Mutating an antibody Fv against an Lrp/AsnC family transcriptional regulator

The target is an Lrp/AsnC family transcriptional regulator from the TACK group: MLEAFIAVSVRPSSTTDLKRSFSANEKIKEVFYVTGEFDFLMKVEAANTFELAKIIEGLRSQEGVENTVTFIVLEKLK

The starting Fv, numbered sequentially along each chain, is: VH: EVQLVQSGAEVKKPGESLKISCKGSGYTFTSSTIGWVRQMPGKGLEWMGIIYLGNSVTRYSPSFQGQVTISADKSITTAYLQWSSLKASDTAMYYCARDDNSSRRDGAYWGQGTLVTVSS VL: DIVMTQTPLSSPVTLGQPASISCRSSQSLRHRRNSNYLSWLQQRPGQPPRLLIYKNKPANSGVPDRFSGSGAGTDFTLKISRVEAEDVGVYYCMQIYERPLTFGGGTKVEIK

Co-folded model of the target and the binder:
């Protein structure tokens, strides 16, 4: 089981709809609207890298999603 | 290649109903959107609203809320713009435009336009 | 709603000379550090609008390099370094910062 964090940049005009969409997405375990360079920070879990890639492609295909950056968890320290 | 093909020009009388279409083609459109833009004769562009093809959720510009209906049939990747009762002031060119999710640019692709003429 | 004010209304230009189109928004279109949510459209006579510039960058590889967008916040510029006959048409700025999306009034570029 892979754990990953995904940082997502979105178009401001799509933010309200994307907040709703991301909140309803069962593949996203936690999602936060954040300050800084990105708009959202998400935690996802996937059985393998193929399934993780499908989650990422699903996010990138949504209207208003401009960029994603994925951080695969190597080790949980706490 | 992404293409948006709109239904043909319409000549109508006030009070008549009308439904025009915008059919998309190309790679995978389940996450795609279709927006509608009005251009009145000799005037600029006005954003009317957007529909998400995946779940048929619609969002309207306040100026057009309640004036038109935007809908879709995702099985044929087609969006619709509909009036229940046309007015002469509805005479305009209507464009569909799409924000291709892979490029994520609003208005990246435009249909050829559907001219709607409403006159007595 | 964000009001977009575009100048000039008409820009007659000699072939091969530059053109410059200004667009001002009623509020900042800046989001985060370096993203300004403004686009430029070209509408040639009898044709649908075409996306030229997205967030100050060419929309795709088909956009000639003579077109460039610049600006930030509330003030934006579209430049055509050397106007060609095929550049005749109406140019619109479009804010994509918030809904409803809104457009400038257009600038007609024509050969004099």
């Amino acid at each position: 089981m892979l754990e990953a964090f995904i940082a997502v940049s979105v178009r401001p005009s799509s933010t309200t709809d994307l907040k709703r969409s991301f909140s309803a997405n069962e593949k996203i375990k936690e999602v936060f609207y954040v300050t800084g360079e990105f708009d959202f920070l998400m935690k996802v879990e996937a059985a393998n890298t193929f399934e993780l890639a499908k989650i990422i492609e699903g996010l990138r295909s949504q209207e208003g999603v401009e960029n994603t950056v994925t951080f695969i968890v190597l080790e949980k320290l706490k | 290649e992404v293409q948006l093909v709109q239904s043909g020009a319409e000549v109508k009388k006030p009070g008549e109903s009308l439904k025009i279409s915008c059919k998309g083609s190309g790679y995978t459109f389940t996450s795609s959107t279709i927006g509608w833009v009005r251009q009145m004769p000799g005037k600029g562009l006005e954003w009317m609203g957007i529909i998400y093809l995946g779940n048929s959720v619609t969002r309207y510009s306040p100026s057009f809320q309640g004036q038109v209906t935007i809908s879709a049939d995702k099985s044929i990747t087609t969006a619709y713009l509909q009036w229940s009762s046309l007015k002469a002031s509805d005479t305009a060119m209507y464009y569909c435009a799409r924000d291709d999710n892979s490029s994520r640019r609003d208005g990246a692709y435009w249909g050829q336009g559907t001219l709607v003429t409403v006159s007595s | 709603d964000i009001v977009m004010t575009q100048t000039p209304l008409s820009s007659p230009v000699t072939l091969g000379q530059p053109a410059s189109i200004s667009c001002r928004s009623s509020q900042s279109l800046r989001h985060r550090r370096n993203s300004n949510y403004l686009s430029w459209l070209q509408q040639r006579p009898g044709q649908p609008p075409r996306l030229l510039i997205y967030k100050n960058k060419p929309a795709n590889s088909g956009v000639p390099d003579r077109f460039s967008g610049s600006g930030a916040g509330t003030d934006f510029t579209l430049k055509i370094s050397r106007v060609e006959a095929e550049d005749v048409g109406v140019y619109y700025c479009m804010q994509i910062y918030e809904r409803p999306l809104t457009f400038g009034g257009g600038t007609k570029v024509e050969i004099k």

All structures and outcomes below are computed predictions, and none has been measured experimentally.

1. The first design combines heavy-chain Y52F and D106R. Tyr52 in CDR-H2 hydrogen-bonds to target Asp17 and Glu63, while Asp106 in CDR-H3 forms a salt bridge with target Arg11. Versus the starting Fv, this variant is predicted to be the weaker binder. It cannot be placed reliably on the target. Losing the hydroxyl, bringing a positive charge near Arg11, or both may be responsible.

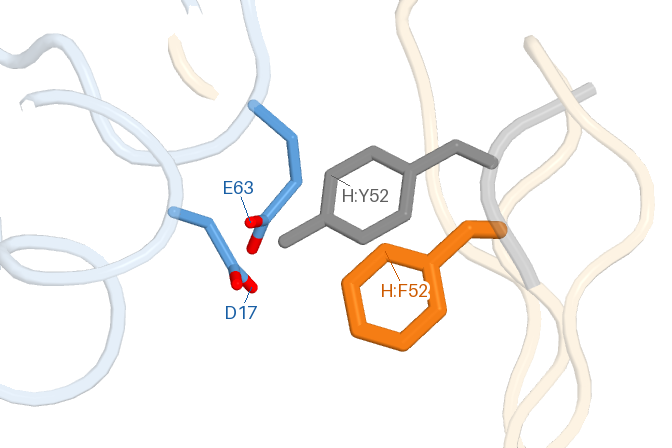
Heavy-chain Y52F with target Asp17 and Glu63, showing the old side chain in gray, the new one in orange and target residues in blue. The close-ups each come from a single predicted structure, whose polar contacts are dashed; the text goes by what most predictions agree on, which may be fewer bonds.

2. Light-chain R32I is paired with Y97L. Arg32 in CDR-L1 forms a salt bridge with target Asp39 and hydrogen-bonds to the target backbone at Val34, Gly36 and Phe38. Tyr97 in CDR-L3 rests against target Pro12 and shares a backbone hydrogen bond with target Ser13. When both mutations enter the running best, predicted binding declines sharply. No dependable pose emerges. Isoleucine cannot supply arginine's polar contacts, though Y97L may also contribute.

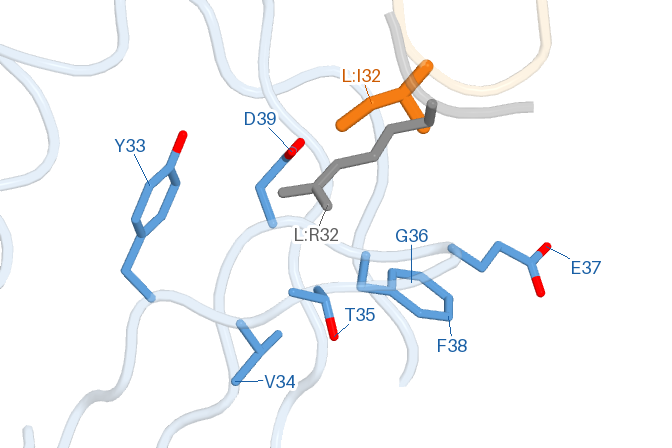
Light-chain R32I beside target residues Tyr33 through Asp39.

3. Heavy-chain R104P replaces a CDR-H3 arginine that hydrogen-bonds to the backbone of target Val65 and Glu66 and, through its own backbone, to target Arg11. With this mutation, the complex is expected to form far less readily. Its geometry is uncertain, but proline removes hydrogen-bond donors and may distort the loop.

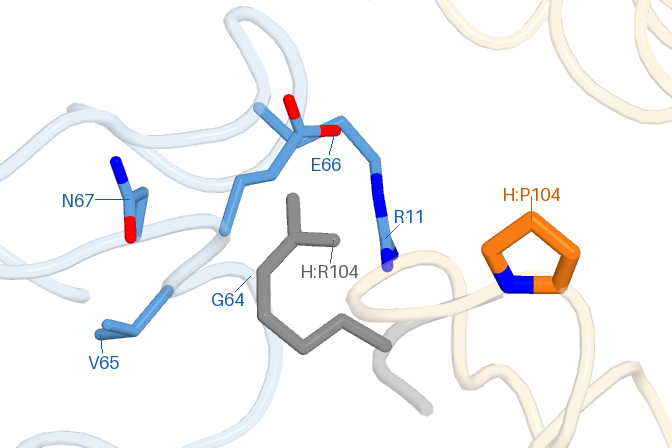
Heavy-chain R104P, overlaid on the earlier pose, with target Arg11, Val65 and Glu66.

4. Light-chain L101Y enlarges a CDR-L3 residue that only grazes target Ser13. The mutation seems to leave predicted affinity about where it was, and it is not kept. Tyr101 lies against Ser13 and hydrogen-bonds to it. Losses elsewhere may offset this, including the bond from heavy-chain Tyr52 to target Glu63 and the salt bridge from light-chain Arg99 to target Asp17.

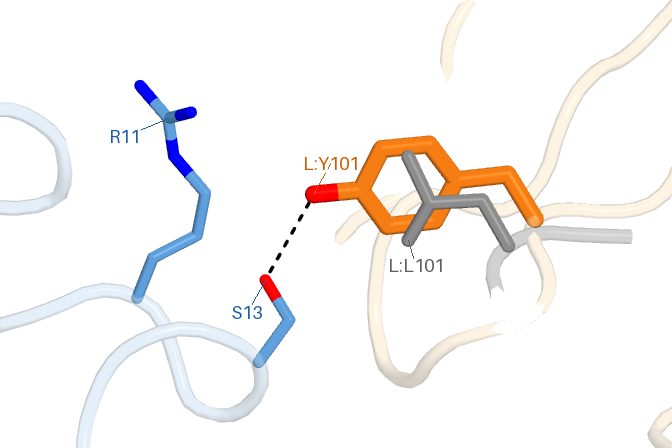
Light-chain L101Y with target Arg11 and Ser13.

5. Heavy-chain R59Y removes a CDR-H2 arginine that pairs with target Asp17 but sits near target Arg20. For R59Y, modelled binding is roughly steady, and the running best stands. Tyr59 makes no lasting contact, so the lost attraction and the relieved repulsion may cancel.

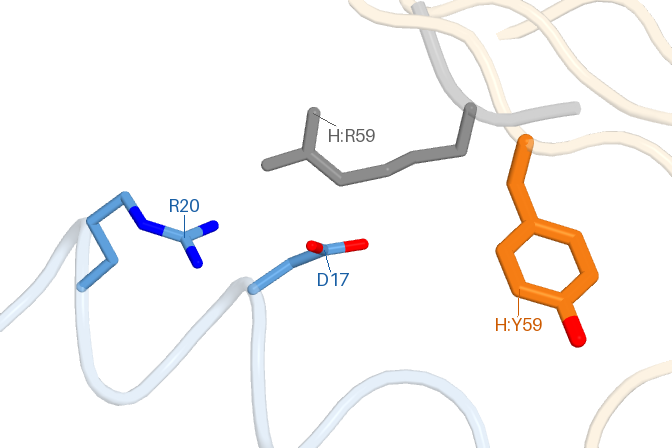
Heavy-chain R59Y with target Asp17 and Arg20.

6. Heavy-chain D106G accompanies light-chain R99G. Asp106 pairs with target Arg11, while Arg99 in CDR-L3 bridges target Asp17 and Glu63 and bonds to the target backbone at Ser13. Versus the running best, this design is predicted to be a much weaker binder. No reliable pose is found. The glycines give up salt bridges and may loosen both loops.

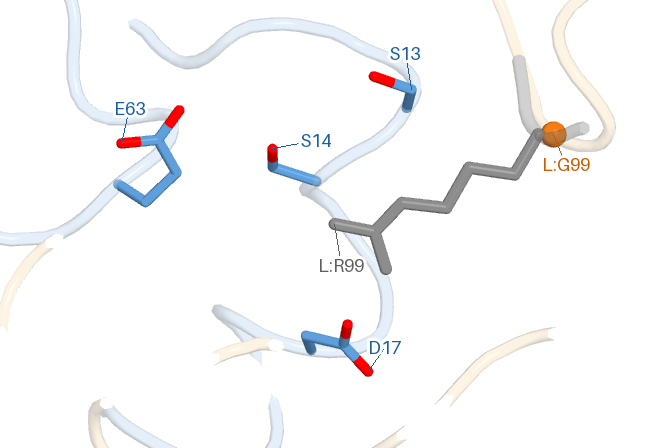
Light-chain R99G with target Ser13, Asp17 and Glu63.

7. Light-chain R32N changes only the arginine that holds target Asp39 and the nearby backbone. When it is introduced, computed binding declines. The new contacts are uncertain, but asparagine, although polar, probably lacks the reach and charge that suit this site.

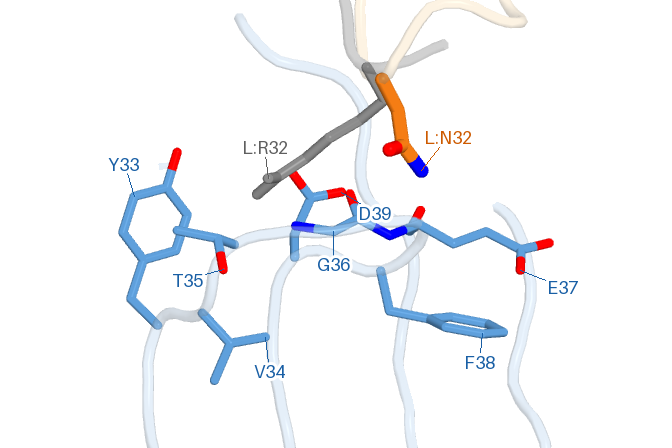
Light-chain R32N, overlaid on the earlier pose, with target Tyr33 through Asp39.

8. Light-chain Y37H alters a CDR-L1 tyrosine that lies against target Arg11, Pro12 and Glu66 and hydrogen-bonds to the last. If the binder takes this mutation, the complex is expected to form less readily. The model settles on no clear pose. The smaller ring may be unable to span all three residues.

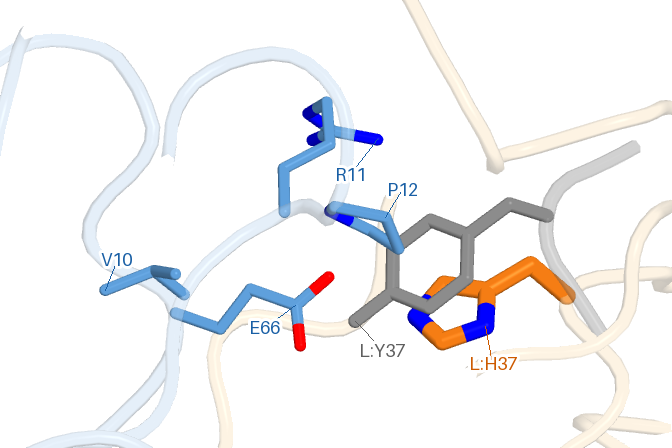
Light-chain Y37H with target Arg11, Pro12 and Glu66.

9. Light-chain I96D changes a CDR-L3 residue whose only contact is a hydrogen bond from its backbone to target Ser13. The mutation leaves predicted affinity higher, and this design becomes the running best. Asp96 keeps that bond and adds packing and a salt bridge with target Arg11. The new charge pair probably outweighs the contacts lost by heavy-chain Arg104 and Asp106.

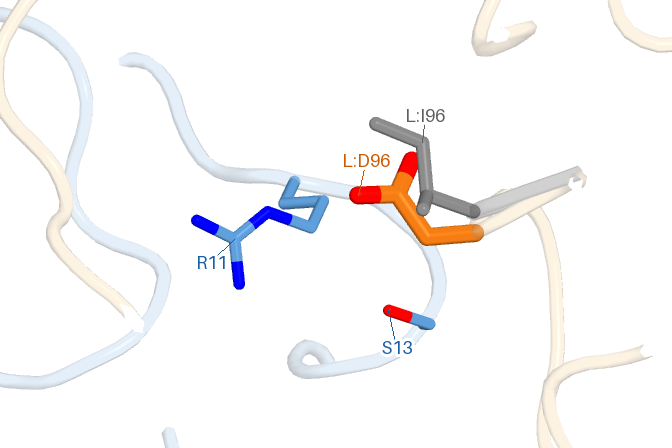
Light-chain I96D with target Arg11 and Ser13.

10. Heavy-chain D106Q replaces an aspartate that now has no stable contact. For D106Q, predicted binding is about steady, and the mutation is not carried forward. Gln106 leans on target Arg11. The charge may be dispensable here because light-chain Asp96 now pairs with that arginine.

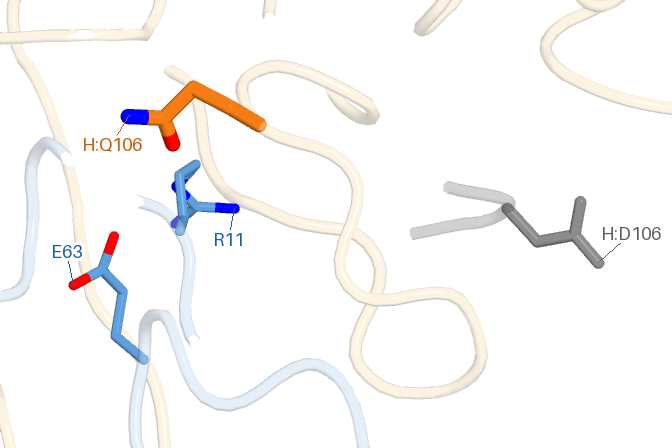
Heavy-chain D106Q with target Arg11 and Glu63, the old binder overlaid on the new pose.

11. Heavy-chain R105S shortens a CDR-H3 residue with no persistent target contact. Versus the running best, the variant is predicted to bind about equally well and is not kept. Ser105 also stays clear of the target, which probably explains the tolerance.

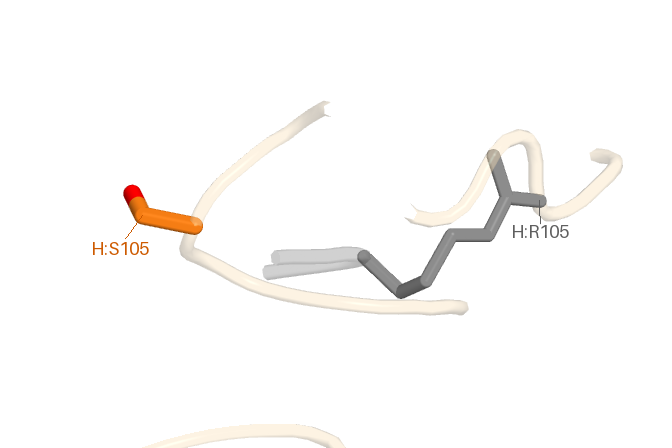
Heavy-chain R105S, the old binder overlaid on the new pose, with no target residue near enough to draw.

12. Heavy-chain S31N comes with light-chain R32K. Ser31 in CDR-H1 just brushes target Ser61, while Arg32 holds target Asp39 and the adjoining backbone. When both are introduced, modelled binding improves, giving a new running best. Asn31 meets Ser61 with packing and a hydrogen bond. Lys32 retains the salt bridge and all three backbone partners, and fits against target Gly36, Glu37 and Phe38. Either mutation, or both, could supply the gain.

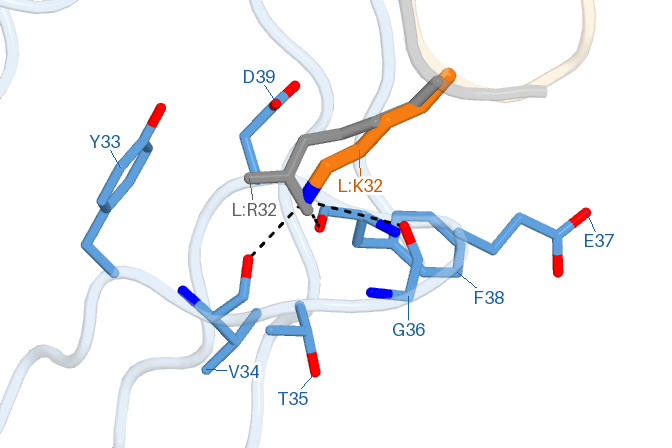
Light-chain R32K beside target Tyr33 through Asp39.

13. Light-chain D96S and R99L replace the aspartate paired with target Arg11 and the arginine paired with target Asp17 and Glu63. With these mutations, the complex is expected to form less readily. Ser96 still touches Arg11 and Leu99 touches target Ser13, but their salt bridges are gone, suggesting that packing alone does not replace charge pairing.

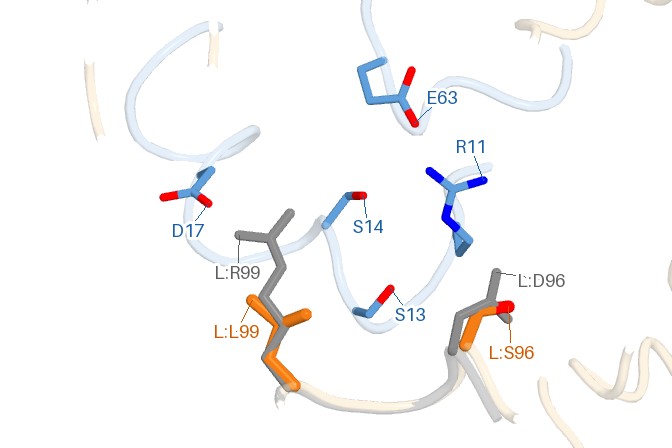
Light-chain D96S and R99L with target Arg11, Ser13, Asp17 and Glu63.

14. Heavy-chain Y52E is combined with light-chain Y54E. Tyr52 hydrogen-bonds to target Asp17, and the framework residue Tyr54 to target Arg11 and Glu66. The pair leaves computed affinity lower. Glu52 puts a negative charge beside Asp17 and Glu54 loses touch with the target, so repulsion and lost hydrogen bonds may both count.

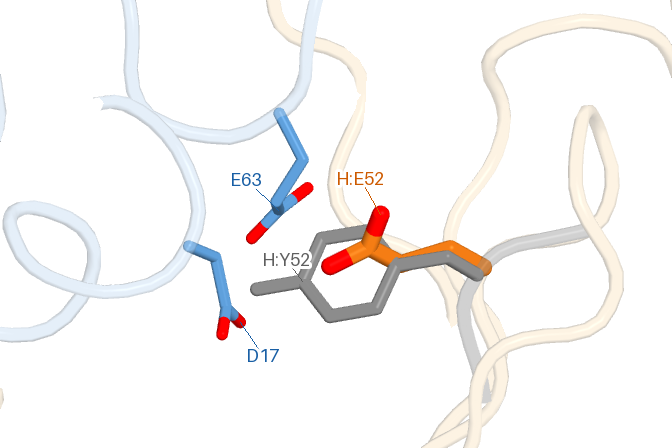
Heavy-chain Y52E with target Asp17 and Glu63.

15. Heavy-chain N55D changes a CDR-H2 asparagine that makes no lasting contact. For N55D, predicted binding is higher, and the mutation joins the running best. Asp55 forms a salt bridge with target Arg20, and heavy-chain Val57 now rests against the same arginine. The likely benefit is a complementary charge added with little change in size.

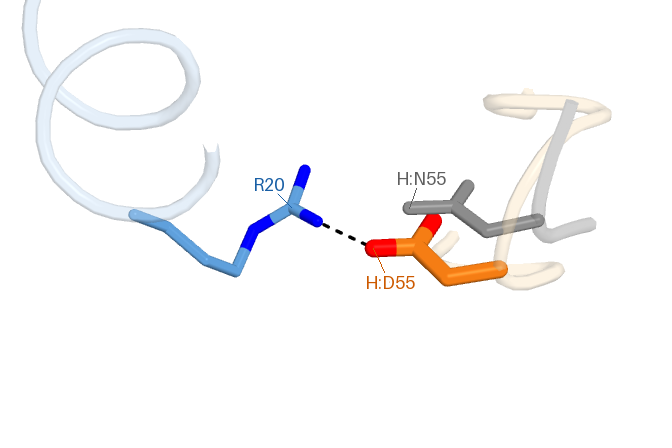
Heavy-chain N55D with target Arg20.

16. Heavy-chain T33E is paired with light-chain Y97P. Thr33 in CDR-H1 lies against target Glu63, and Tyr97 against target Pro12. When both enter the running best, predicted binding declines steeply. Glu33 gains a salt bridge with target Arg11 but approaches the like charges of target Asp17 and Glu63. Pro97 keeps the backbone bond to target Ser13 but no longer covers Pro12. Repulsion, lost packing and hydrogen bonds lost by heavy-chain Tyr52 and light-chain His31 may all contribute.

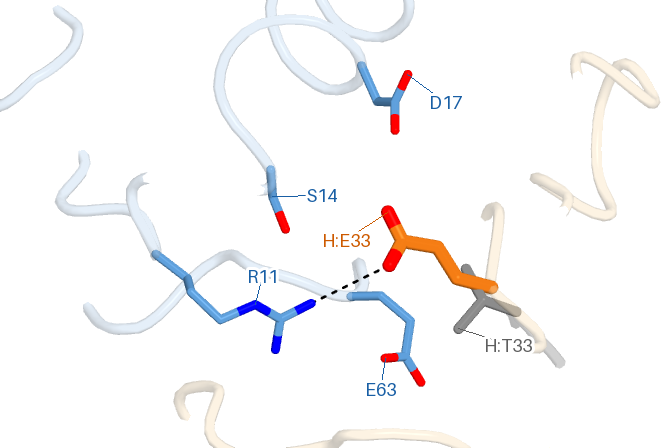
Heavy-chain T33E with target Arg11, Asp17 and Glu63.

17. Heavy-chain T33G accompanies light-chain R99Y. Thr33 touches target Glu63, while Arg99 pairs with target Asp17 and bonds to the target backbone at Ser13. Versus the running best, this variant is predicted to bind far more weakly. Gly33 bonds to Glu63 through its backbone, and Tyr99 keeps only packing against Ser13. Losing arginine's polar contacts is a plausible cause, though glycine may also loosen CDR-H1.

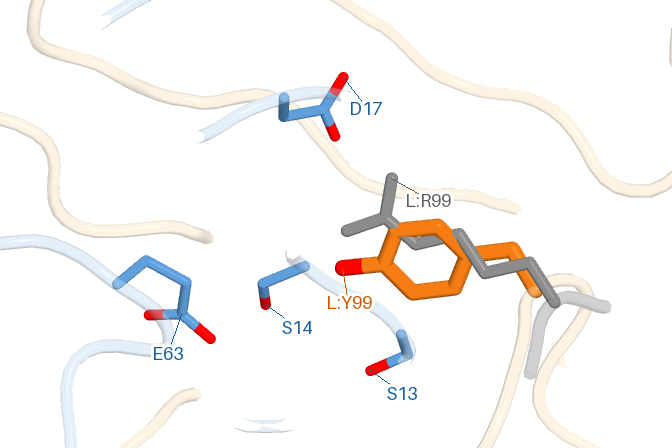
Light-chain R99Y with target Ser13, Asp17 and Glu63.

The best overall is design 15, carrying heavy-chain S31N and N55D and light-chain R32K and I96D. It is predicted to bind far better than the starting Fv, with moderate confidence in its modelled interface.

Its sequence is: VH: EVQLVQSGAEVKKPGESLKISCKGSGYTFTNSTIGWVRQMPGKGLEWMGIIYLGDSVTRYSPSFQGQVTISADKSITTAYLQWSSLKASDTAMYYCARDDNSSRRDGAYWGQGTLVTVSS VL: DIVMTQTPLSSPVTLGQPASISCRSSQSLRHKRNSNYLSWLQQRPGQPPRLLIYKNKPANSGVPDRFSGSGAGTDFTLKISRVEAEDVGVYYCMQDYERPLTFGGGTKVEIK

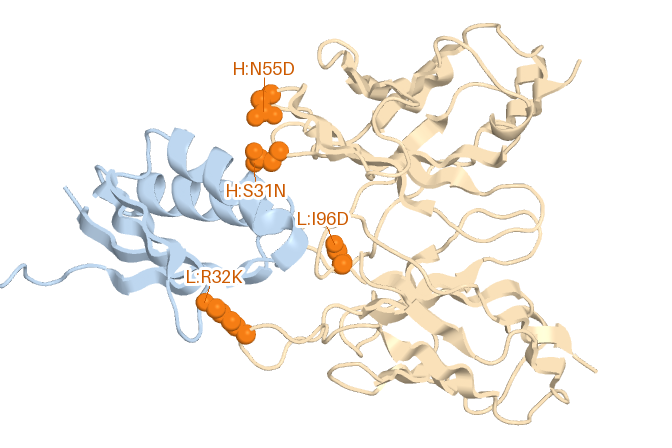
The final complex, with the target pale blue, the binder pale orange and the mutated side chains as orange spheres.

The predictions favor a binder that matches this target's charges site by site. The clearest gains come from aspartate at light-chain 96, facing target Arg11, and at heavy-chain 55, facing target Arg20. Light-chain 32 suits a long, positive side chain, lysine or arginine, that reaches target Asp39 and the neighboring backbone. At light-chain 37, tyrosine is favored over histidine across target Arg11, Pro12 and Glu66.

Paired mutations give less direct support for keeping light-chain Arg99 and heavy-chain Tyr52 near target Asp17, light-chain Tyr97 on target Pro12, light-chain Tyr54 near target Glu66, and heavy-chain Thr33 against target Glu63. The value of heavy-chain Asn31 is unresolved, since it is never tested alone and has no steady contact in the final model.

The predictions disfavor proline at heavy-chain 104, uncharged replacements at light-chain 32, and combinations that remove light-chain Arg99 or place acidic side chains beside target Asp17 and Glu63.